# Side-chain replacements in a minibinder against a Caenorhabditis galectin

The binder covers a surface of the galectin from Caenorhabditis sp. 36 PRJEB53466 that is built from β-strands and adjoining loops, with aromatic and aliphatic side chains alongside a few charged ones. The starting design, a 94-residue minibinder, meets it mainly through its first helix and first strand.

Target sequence: MSTARSAKLIVKNETTNQFFMLRALYRLTGVANQSSGWQMIKPEHDGTPVEITFPTGVTSPTCEFRLHAIKYQIAEDPADPLAITFDGRRLVVEELFVPDKNNWFEHTLVDADNEETIEIAANFPIISIKSAGKTTVHLFRRADL

Starting binder sequence: LSLKELIIFMKVDERAEKVAKKLNATVLSIQDADEGKKVRATIKMEKDGKTLIVKITVTKEDILNGKGFKNAKVSFSDNMSDEDREKSLKVIFN

Here is the predicted structure of the unmutated complex.
């Protein structure tokens, strides 16, 4: 008797030139969130699939997701003495939550056999979610980046 | 993710890219592993119509201590020949 529902989650970086450390945060509503774990996902690359599990006996539970991203880049400017550096060049870092810090996007699991693949693709300010041949698109304001 | 951890991932990526270049391969992913204690790099090689996978796992501590991949754990997809495995190990550990 299964008391859990699961899926494979793939986080994708569909930007052409933005470098990220990315993870997905996921949960059942009202439950403490879980993390897919951090991945470095380069422009136009897919993250490695991660098994995600929800502790529920409900056949098609609605789950909540958000992306947590650390955007990083090596700046061409000379570094000031207080700058964070990598290999002697200034490292610029920006932390992002998508949706913003108090919002989640939802996805209802549809595969009763626990073999669903959920793809969350970031091409900020657009996020798309694909599962079971269906794609849902979300747009967030650039200022929230 | 702390700044220290970002730097660890960047160092692993740099070394994995050098390995991939020598193997004519592509770095597919660099991910957190073992509940945040390790980092795993996944490298894809295309050879003779087959896709071959090499995974290199290192502790974050070893990267911080400058040991690179010296103590890495390496795994291979089942379709890799012993010859290709040995070649990959020489590149990874040299």
């Amino acid at each position: 008797m299964s008391t859990a529902r699961s899926a494979k989650l793939i986080v994708k970086n569909e930007t052409t030139n933005q470098f990220f450390m990315l993870r997905a945060l996921y949960r059942l509503t009202g439950v403490a969130n879980q993390s897919s774990g951090w991945q470095m996902i380069k422009p136009e690359h897919d993250g490695t699939p991660v098994e995600i599990t929800f502790p529920t006996g409900v056949t098609s539970p609605t789950c909540e997701f958000r992306l947590h991203a650390i955007k990083y880049q090596i700046a061409e400017d000379p570094a000031d003495p207080l700058a964070i550096t990598f290999d002697g060049r200034r490292l610029v870092v920006e932390e992002l939550f998508v949706p913003d810090k108090n919002n989640w996007f939802e996805h209802t699991l549809v595969d009763a056999d626990n073999e669903e693949t959920i793809e969350i693709a970031a091409n900020f300010p657009i996020i798309s979610i694909k599962s079971a041949g269906k794609t849902t698109v979300h747009l967030f304001r650039r200022a929230d980046l | 993710l702390s700044l220290k951890e970002l730097i660890i991932f960047m160092k692993v990526d740099e070394r994995a890219e050098k390995v991939a270049k020598k193997l004519n391969a592509t770095v597919l992913s660099i991910q957190d592993a073992d509940e945040g204690k390790k980092v795993r790099a996944t490298i894809k090689m295309e050879k003779d119509g087959k896709t071959l996978i090499v995974k290199i796992t290192v502790t974050k501590e070893d990267i911080l201590n400058g040991k690179g991949f010296k103590n890495a754990k390496v795994s291979f997809s089942d379709n890799m020949s012993d010859e290709d495995r040995e070649k990959s190990l020489k590149v990874i550990f040299n």

All structures and outcomes here are computed, and none comes from a binding measurement. Each candidate carries replacements in the binder, made on the running best and compared with it. The starting design is the first running best.

## 1. Candidate I30V, D32F, T42I

In binder strand 1, I30 and D32 pack against target M40 and W38, respectively, and form backbone hydrogen bonds with them. T42, in binder strand 2, has no stable contact. Together, I30V, D32F and T42I are predicted to impair binding greatly.

Binder V30 keeps its backbone bond but loses its packing, F32 does the reverse, and I42 only grazes target T48. Weaker anchoring of the strand is a likely cause.

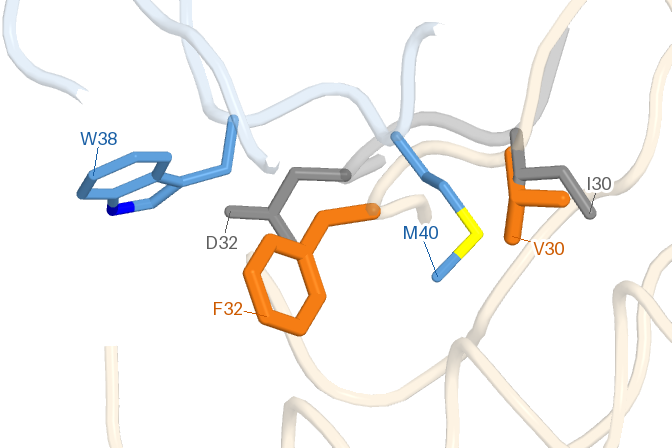
I30V and D32F beside target W38 and M40, with old side chains in gray, new ones in orange and target residues in blue. Throughout, dashed lines are the polar contacts of just the one model drawn; some don't hold up in repeat predictions, and the text doesn't count them.

## 2. Candidate D13Y, D32V

D13Y replaces a helix 1 aspartate that lies against target M40 and forms a salt bridge with target K42, while D32V alters the partner of target W38. The candidate is far inferior by the score.

No reliable binding arrangement emerges, so its contacts are unknown. Tyrosine lacks the charge needed for the salt bridge, which may contribute.

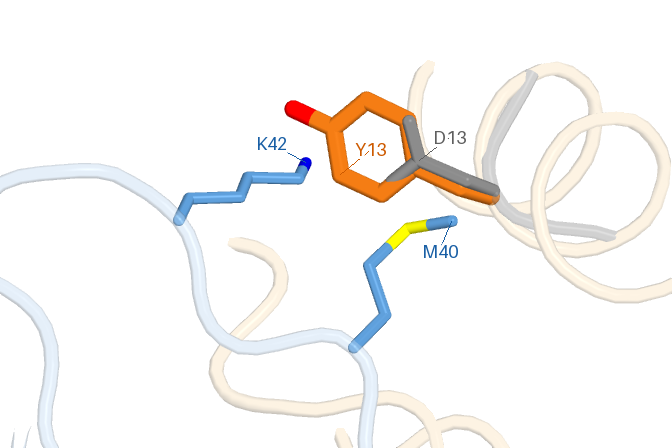
D13Y overlaid on the earlier pose, with target M40 and K42.

## 3. Candidate F9G, E14K, V27A

Binder F9 rests on target M21, binder E14 sits near the like charge of target D87, and binder V27 brushes target K42 and H45. Making F9G, E14K and V27A is predicted to impair binding severely.

The binder's placement becomes uncertain. Glycine removes an aromatic side chain and tends to destabilize helices, which could outweigh any relief of charge repulsion.

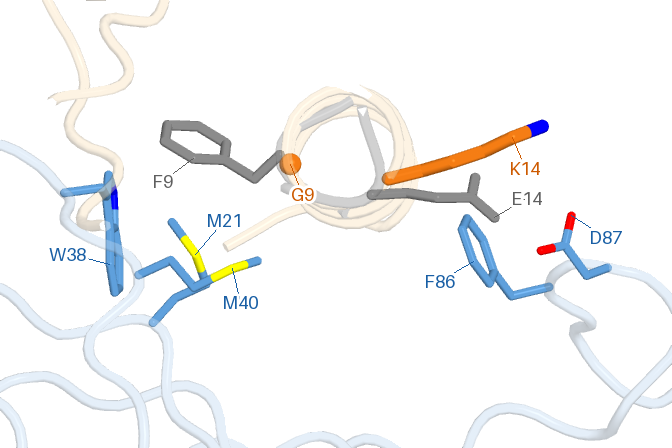
E14K and F9G on the earlier pose, with target M21, W38, M40, F86 and D87.

## 4. Candidate L6E, E17W, T42H

In helix 1, L6E replaces a contact with target Y72 and E17W a salt-bridge partner of target K42. T42H changes a position without lasting contacts. By the score, the result is much inferior.

The complex cannot be modelled with confidence. Putting a charge against an aromatic surface and removing an ion pair are both plausible costs.

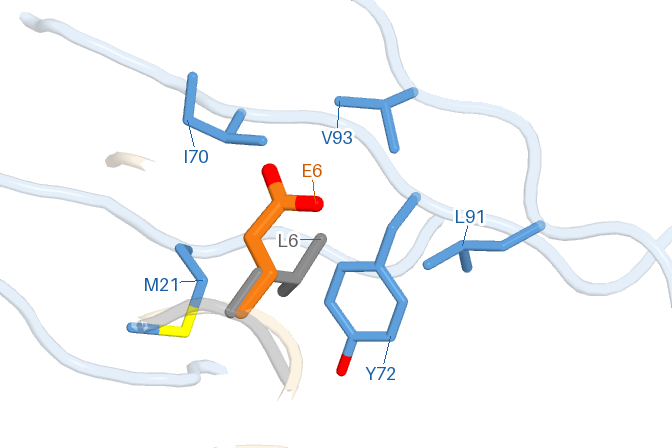
L6E on the earlier pose, near target I70, Y72 and L91.

## 5. Candidate M10H, K11R, D32S

M10H changes a helix 1 methionine nestled against target Y72, F86 and L91. K11R and D32S change residues touching target F86 and W38, respectively. A large impairment of binding is predicted.

Binder H10 reaches only target F86, while R11 trades its packing for a salt bridge with target D87. Binder S32 retains just the backbone bond to target W38. The new ion pair apparently cannot offset the lost packing.

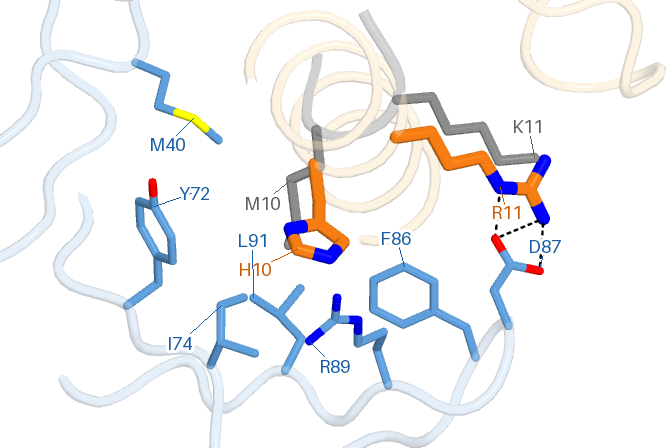
M10H and K11R among target Y72, F86, D87 and L91.

## 6. Candidate L1T, L6E

The binder's N-terminal L1 lies against target M21, W38 and I70, and its L6 against target Y72. With L1T and L6E, the design is far inferior by the score.

It has no dependable docked position. Both replacements exchange leucine for something more polar, which probably suits this hydrophobic patch poorly.

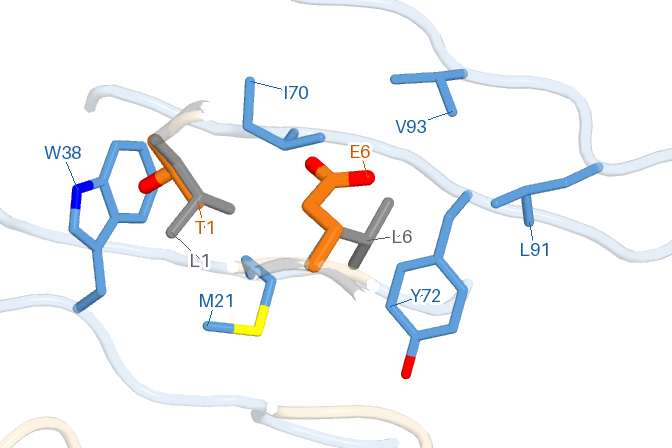
L6E and L1T on the earlier pose, with target M21, W38, I70 and Y72.

## 7. Candidate M10N, L28H, Q31R

M10N shortens the side chain that meets target Y72, F86 and L91. In strand 1, L28H alters a marginal contact with target H45 and D46, and Q31R a residue lying on target Q39 and T48. The set is predicted to impair binding strongly.

New contacts cannot be assigned. Asparagine may be too short and polar to stand in for methionine, although its effect is not isolated.

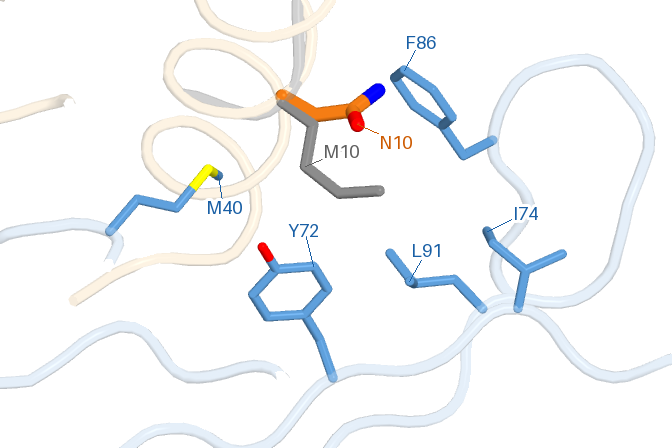
M10N on the earlier pose, facing target Y72, F86 and L91.

## 8. Candidate M10Y, E17D, S29L

M10Y brings a ring to the site against target Y72, F86 and L91. E17D shortens a partner of target K42, and S29L replaces a serine hydrogen-bonded to target T48. This candidate is inferior by the score, and by a wide margin.

Binder Y10 touches target Y72, I74 and R89, leaving F86 and L91. Binder D17 preserves the salt bridge, while L29 makes only glancing contacts. The shifted packing and missing hydrogen bond could each matter.

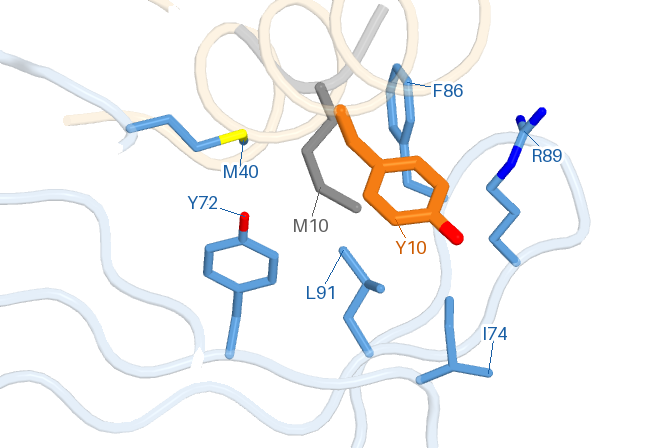
M10Y with target Y72, I74, F86, R89 and L91.

## 9. Candidate F9L, V27L, D32E

F9L alters the helix contact with target M21, V27L a faint contact with target K42 and H45, and D32E the strand residue paired with target W38. These replacements are predicted to impair binding greatly.

The model settles on no trustworthy pose. Loss of the phenyl ring may contribute, but there are no contacts to confirm this.

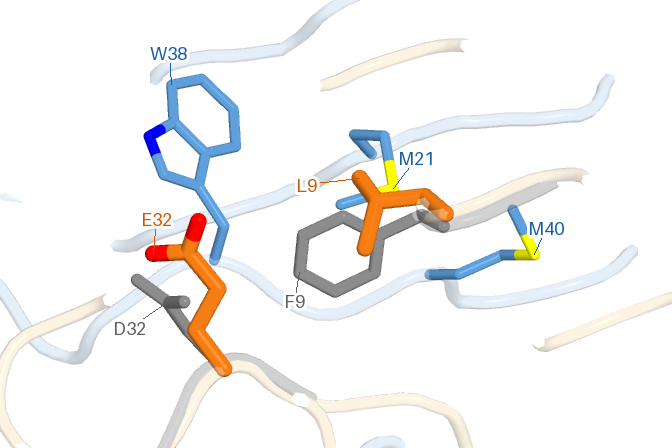
F9L and D32E on the earlier pose, with target M21, W38 and M40.

## 10. Candidate L3Q, K11M, S29R

Binder L3 and K11 lean on target I84 and F86, respectively, and binder S29 hydrogen-bonds to target T48. The combination L3Q, K11M and S29R proves far inferior by the score.

Its interface is unresolved. Glutamine may be a poor partner for target I84, and arginine may be too bulky for the serine's site.

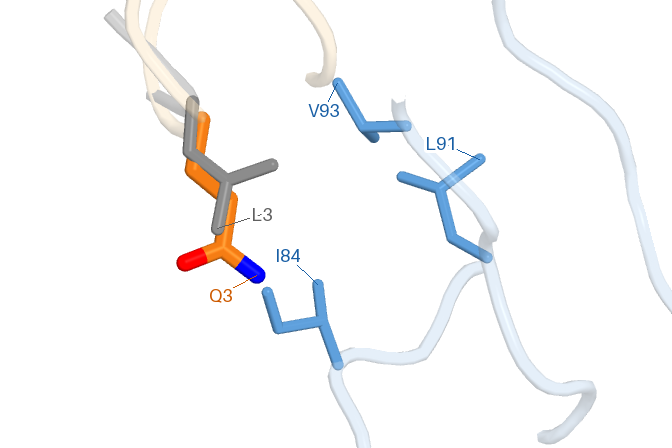
L3Q on the earlier pose, near target I84, L91 and V93.

## 11. Candidate F9M, V27P

F9M puts a flexible chain where a ring meets target M21, and V27P changes a strand 1 residue that skims target K42 and H45. The pair is predicted to impair binding sharply.

No convincing complex results. Proline lacks a backbone amide hydrogen and may distort the strand, while methionine may not reproduce the ring's packing.

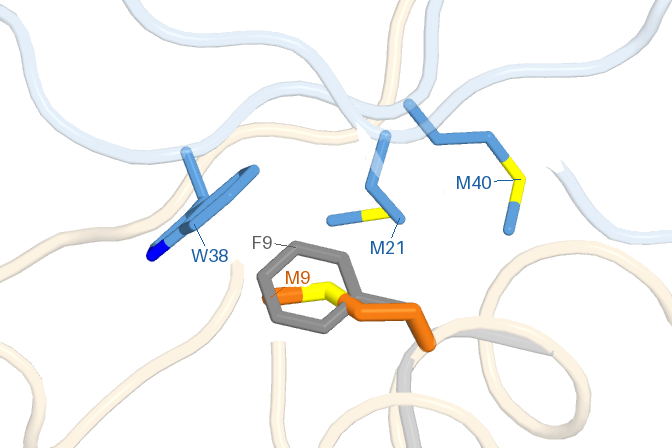
F9M on the earlier pose, with target M21, W38 and M40.

## 12. Candidate Q31R, D32E

Q31R and D32E lengthen neighbouring side chains in strand 1. The glutamine contacts target Q39 and T48, and the aspartate has packing and a backbone bond with target W38. The candidate is superior by the score and becomes the running best.

Binder R31 lies along target Q39. Binder E32 keeps the aspartate's interactions and adds a hydrogen bond to the backbone of target W38, plausibly through its longer reach. Neither replacement can be credited alone. Each also occurs in a much inferior candidate (7 and 9), suggesting that the accompanying changes matter.

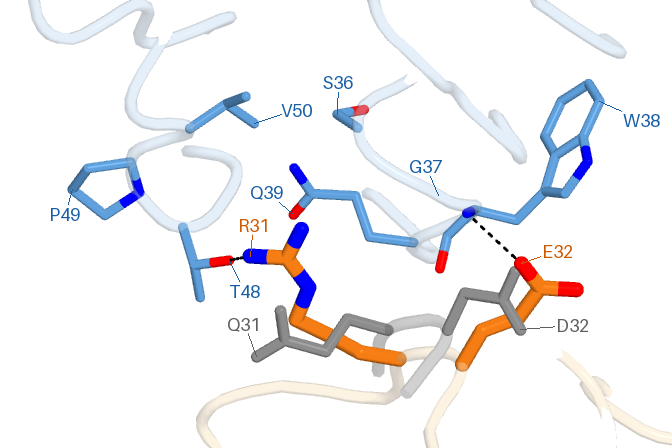
Q31R and D32E beside target G37, W38, Q39 and T48.

## 13. Candidate I30V, E32L

On the new running best, I30V trims the side chain against target M40, and E32L replaces the glutamate bonded to target W38. A severe impairment of binding is predicted.

The pose is too uncertain to interpret. Leucine's side chain cannot hydrogen-bond, and valine may again lose the packing on target M40, as in candidate 1.

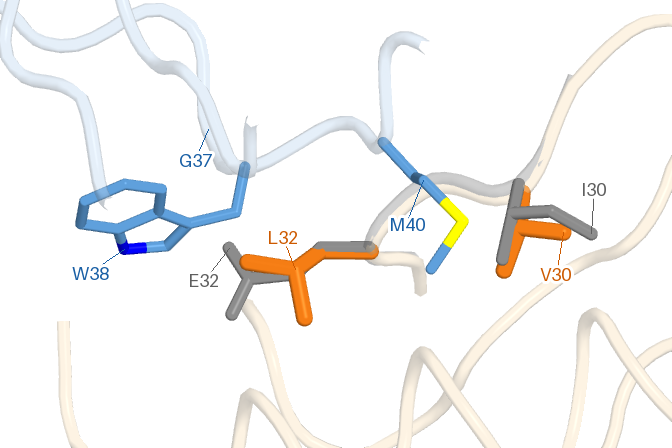
E32L and I30V on the earlier pose, with target G37, W38 and M40.

## 14. Candidate I7F, E17R, R31E

I7F enlarges a helix 1 residue now touching target F86 and D87. E17R and R31E reverse the charges facing target K42 and Q39, respectively. By the score, this design is far inferior to the running best.

It cannot be placed reliably. Arginine at binder position 17 would turn attraction to target K42 into repulsion, one possible cause.

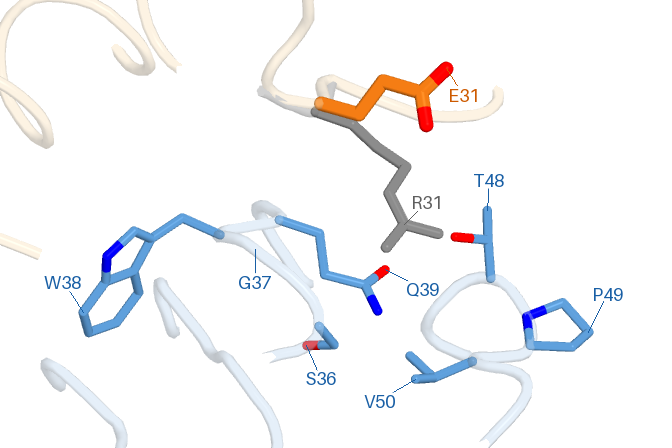
R31E on the earlier pose, near target W38, Q39 and T48.

## 15. Candidate E17Q, I30Y

E17Q neutralizes a salt-bridge partner of target K42, and I30Y places a ring where isoleucine meets target M40. The two are predicted to impair binding heavily.

No well-defined interface remains in the model. The lost charge, crowding by tyrosine, or both could be responsible.

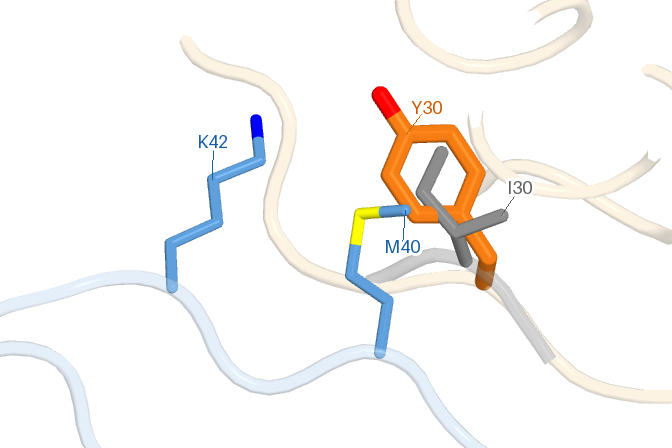
I30Y on the earlier pose, with target M40 and K42.

## 16. Candidate E14D, R31L

In the running best, binder E14 forms a salt bridge with target R89, and binder R31 rests on target Q39. E14D with R31L is much inferior by the score.

The binding geometry is left in doubt. Aspartate may fall short of target R89, and leucine may suit the polar target Q39 poorly.

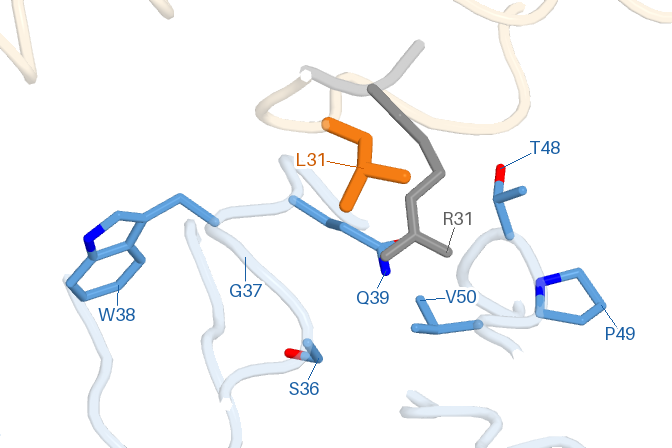
R31L with target W38, Q39 and T48.

## 17. Candidate L1R, D13L

L1R adds charge where leucine contacts target M21, W38 and I70. D13L removes it where aspartate touches target M40 and pairs with target K42. The prediction is that binding is greatly impaired.

There is no credible pose to inspect, but each replacement seems to oppose the chemistry of its surroundings.

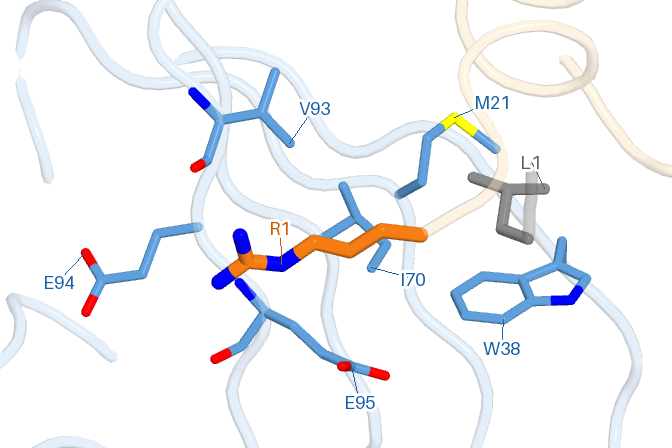
L1R on the earlier pose, with target M21, W38 and I70.

## 18. Candidate I7D, L28S

I7D replaces the isoleucine against target F86 and D87, while L28S changes a strand 1 residue that now has no persistent contact. The candidate is inferior by the score and is not kept.

Binder D7 still touches target F86 and gains a salt bridge with target R89, but sits near the like charge of target D87. Binder S28 forms a backbone bond with target K42 and contacts target H45. Binder F9 and V27 also gain packing on target M40 and K42, respectively. Repulsion and the cost of desolvating aspartate may outweigh these additions.

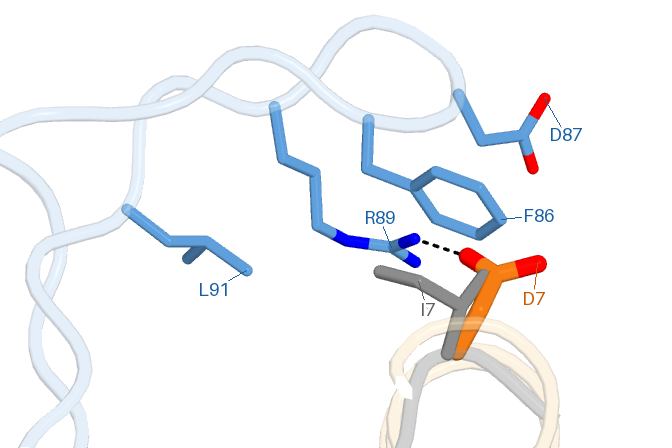
I7D among target F86, D87, R89 and L91.

## 19. Candidate K73E, R85K, S88A

K73E lies in binder strand 4, and R85K and S88A in helix 3. None of the original residues contacts the target consistently. The set is predicted to improve binding and is carried forward.

The new residues also lack stable target contacts, so the interface does not explain the gain. An effect on the binder's fold or overall charge is conceivable.

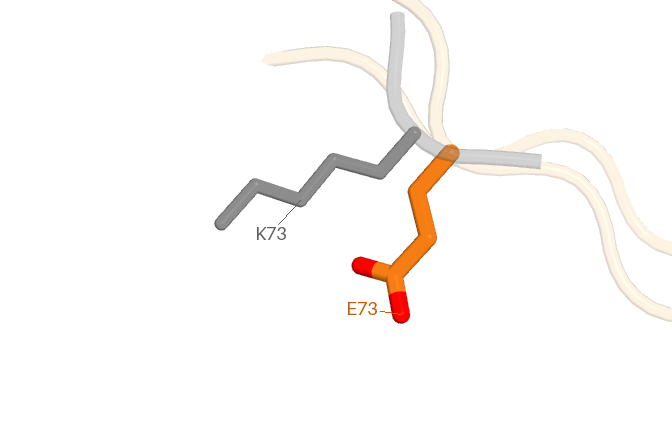
K73E, with no target residue near enough to be drawn.

## The resulting design

Candidate 19 is the overall best and is far superior to the start by the score. It carries Q31R, D32E, K73E, R85K and S88A, and its interface is predicted with confidence.

Final binder sequence: LSLKELIIFMKVDERAEKVAKKLNATVLSIREADEGKKVRATIKMEKDGKTLIVKITVTKEDILNGKGFKNAEVSFSDNMSDEDKEKALKVIFN

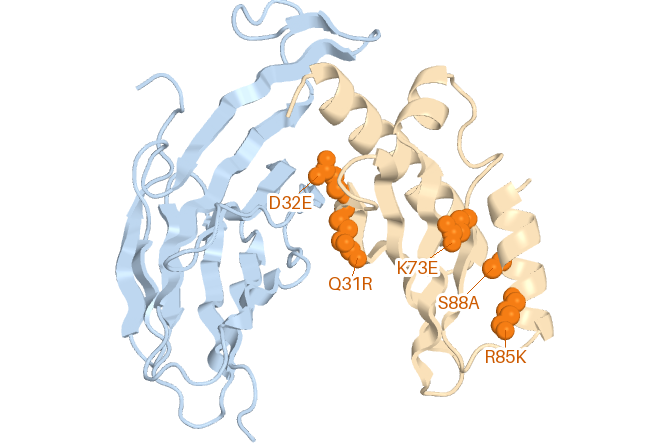
The whole final complex, with the target in pale blue, the binder in pale orange and side chains that differ from the start as orange spheres.

## What this target wants from a binder

Because every candidate combines replacements, preferences at single positions are inferences. The predictions favor a hydrophobic face at the binder's N-terminus and along helix 1. Binder L1 and F9 cover target M21 and W38, binder L3 and I7 cover the region of target I84 and F86, and binder L6 and M10 meet target Y72, with the methionine also reaching target L91.

Around this face they favor complementary charges: acidic binder D13 and E17 for target K42, binder E14 for target R89, and basic binder K11 for target D87. In strand 1, they favor backbone pairing with target M40 and W38, supported by isoleucine at binder position 30 and by arginine and glutamate together at 31 and 32.

The predictions disfavor combinations that shrink the hydrophobic side chains or make them polar, remove the acids facing target K42, or disturb the strand's packing and hydrogen bonds. Extra salt bridges do not appear to repay the loss of nonpolar packing.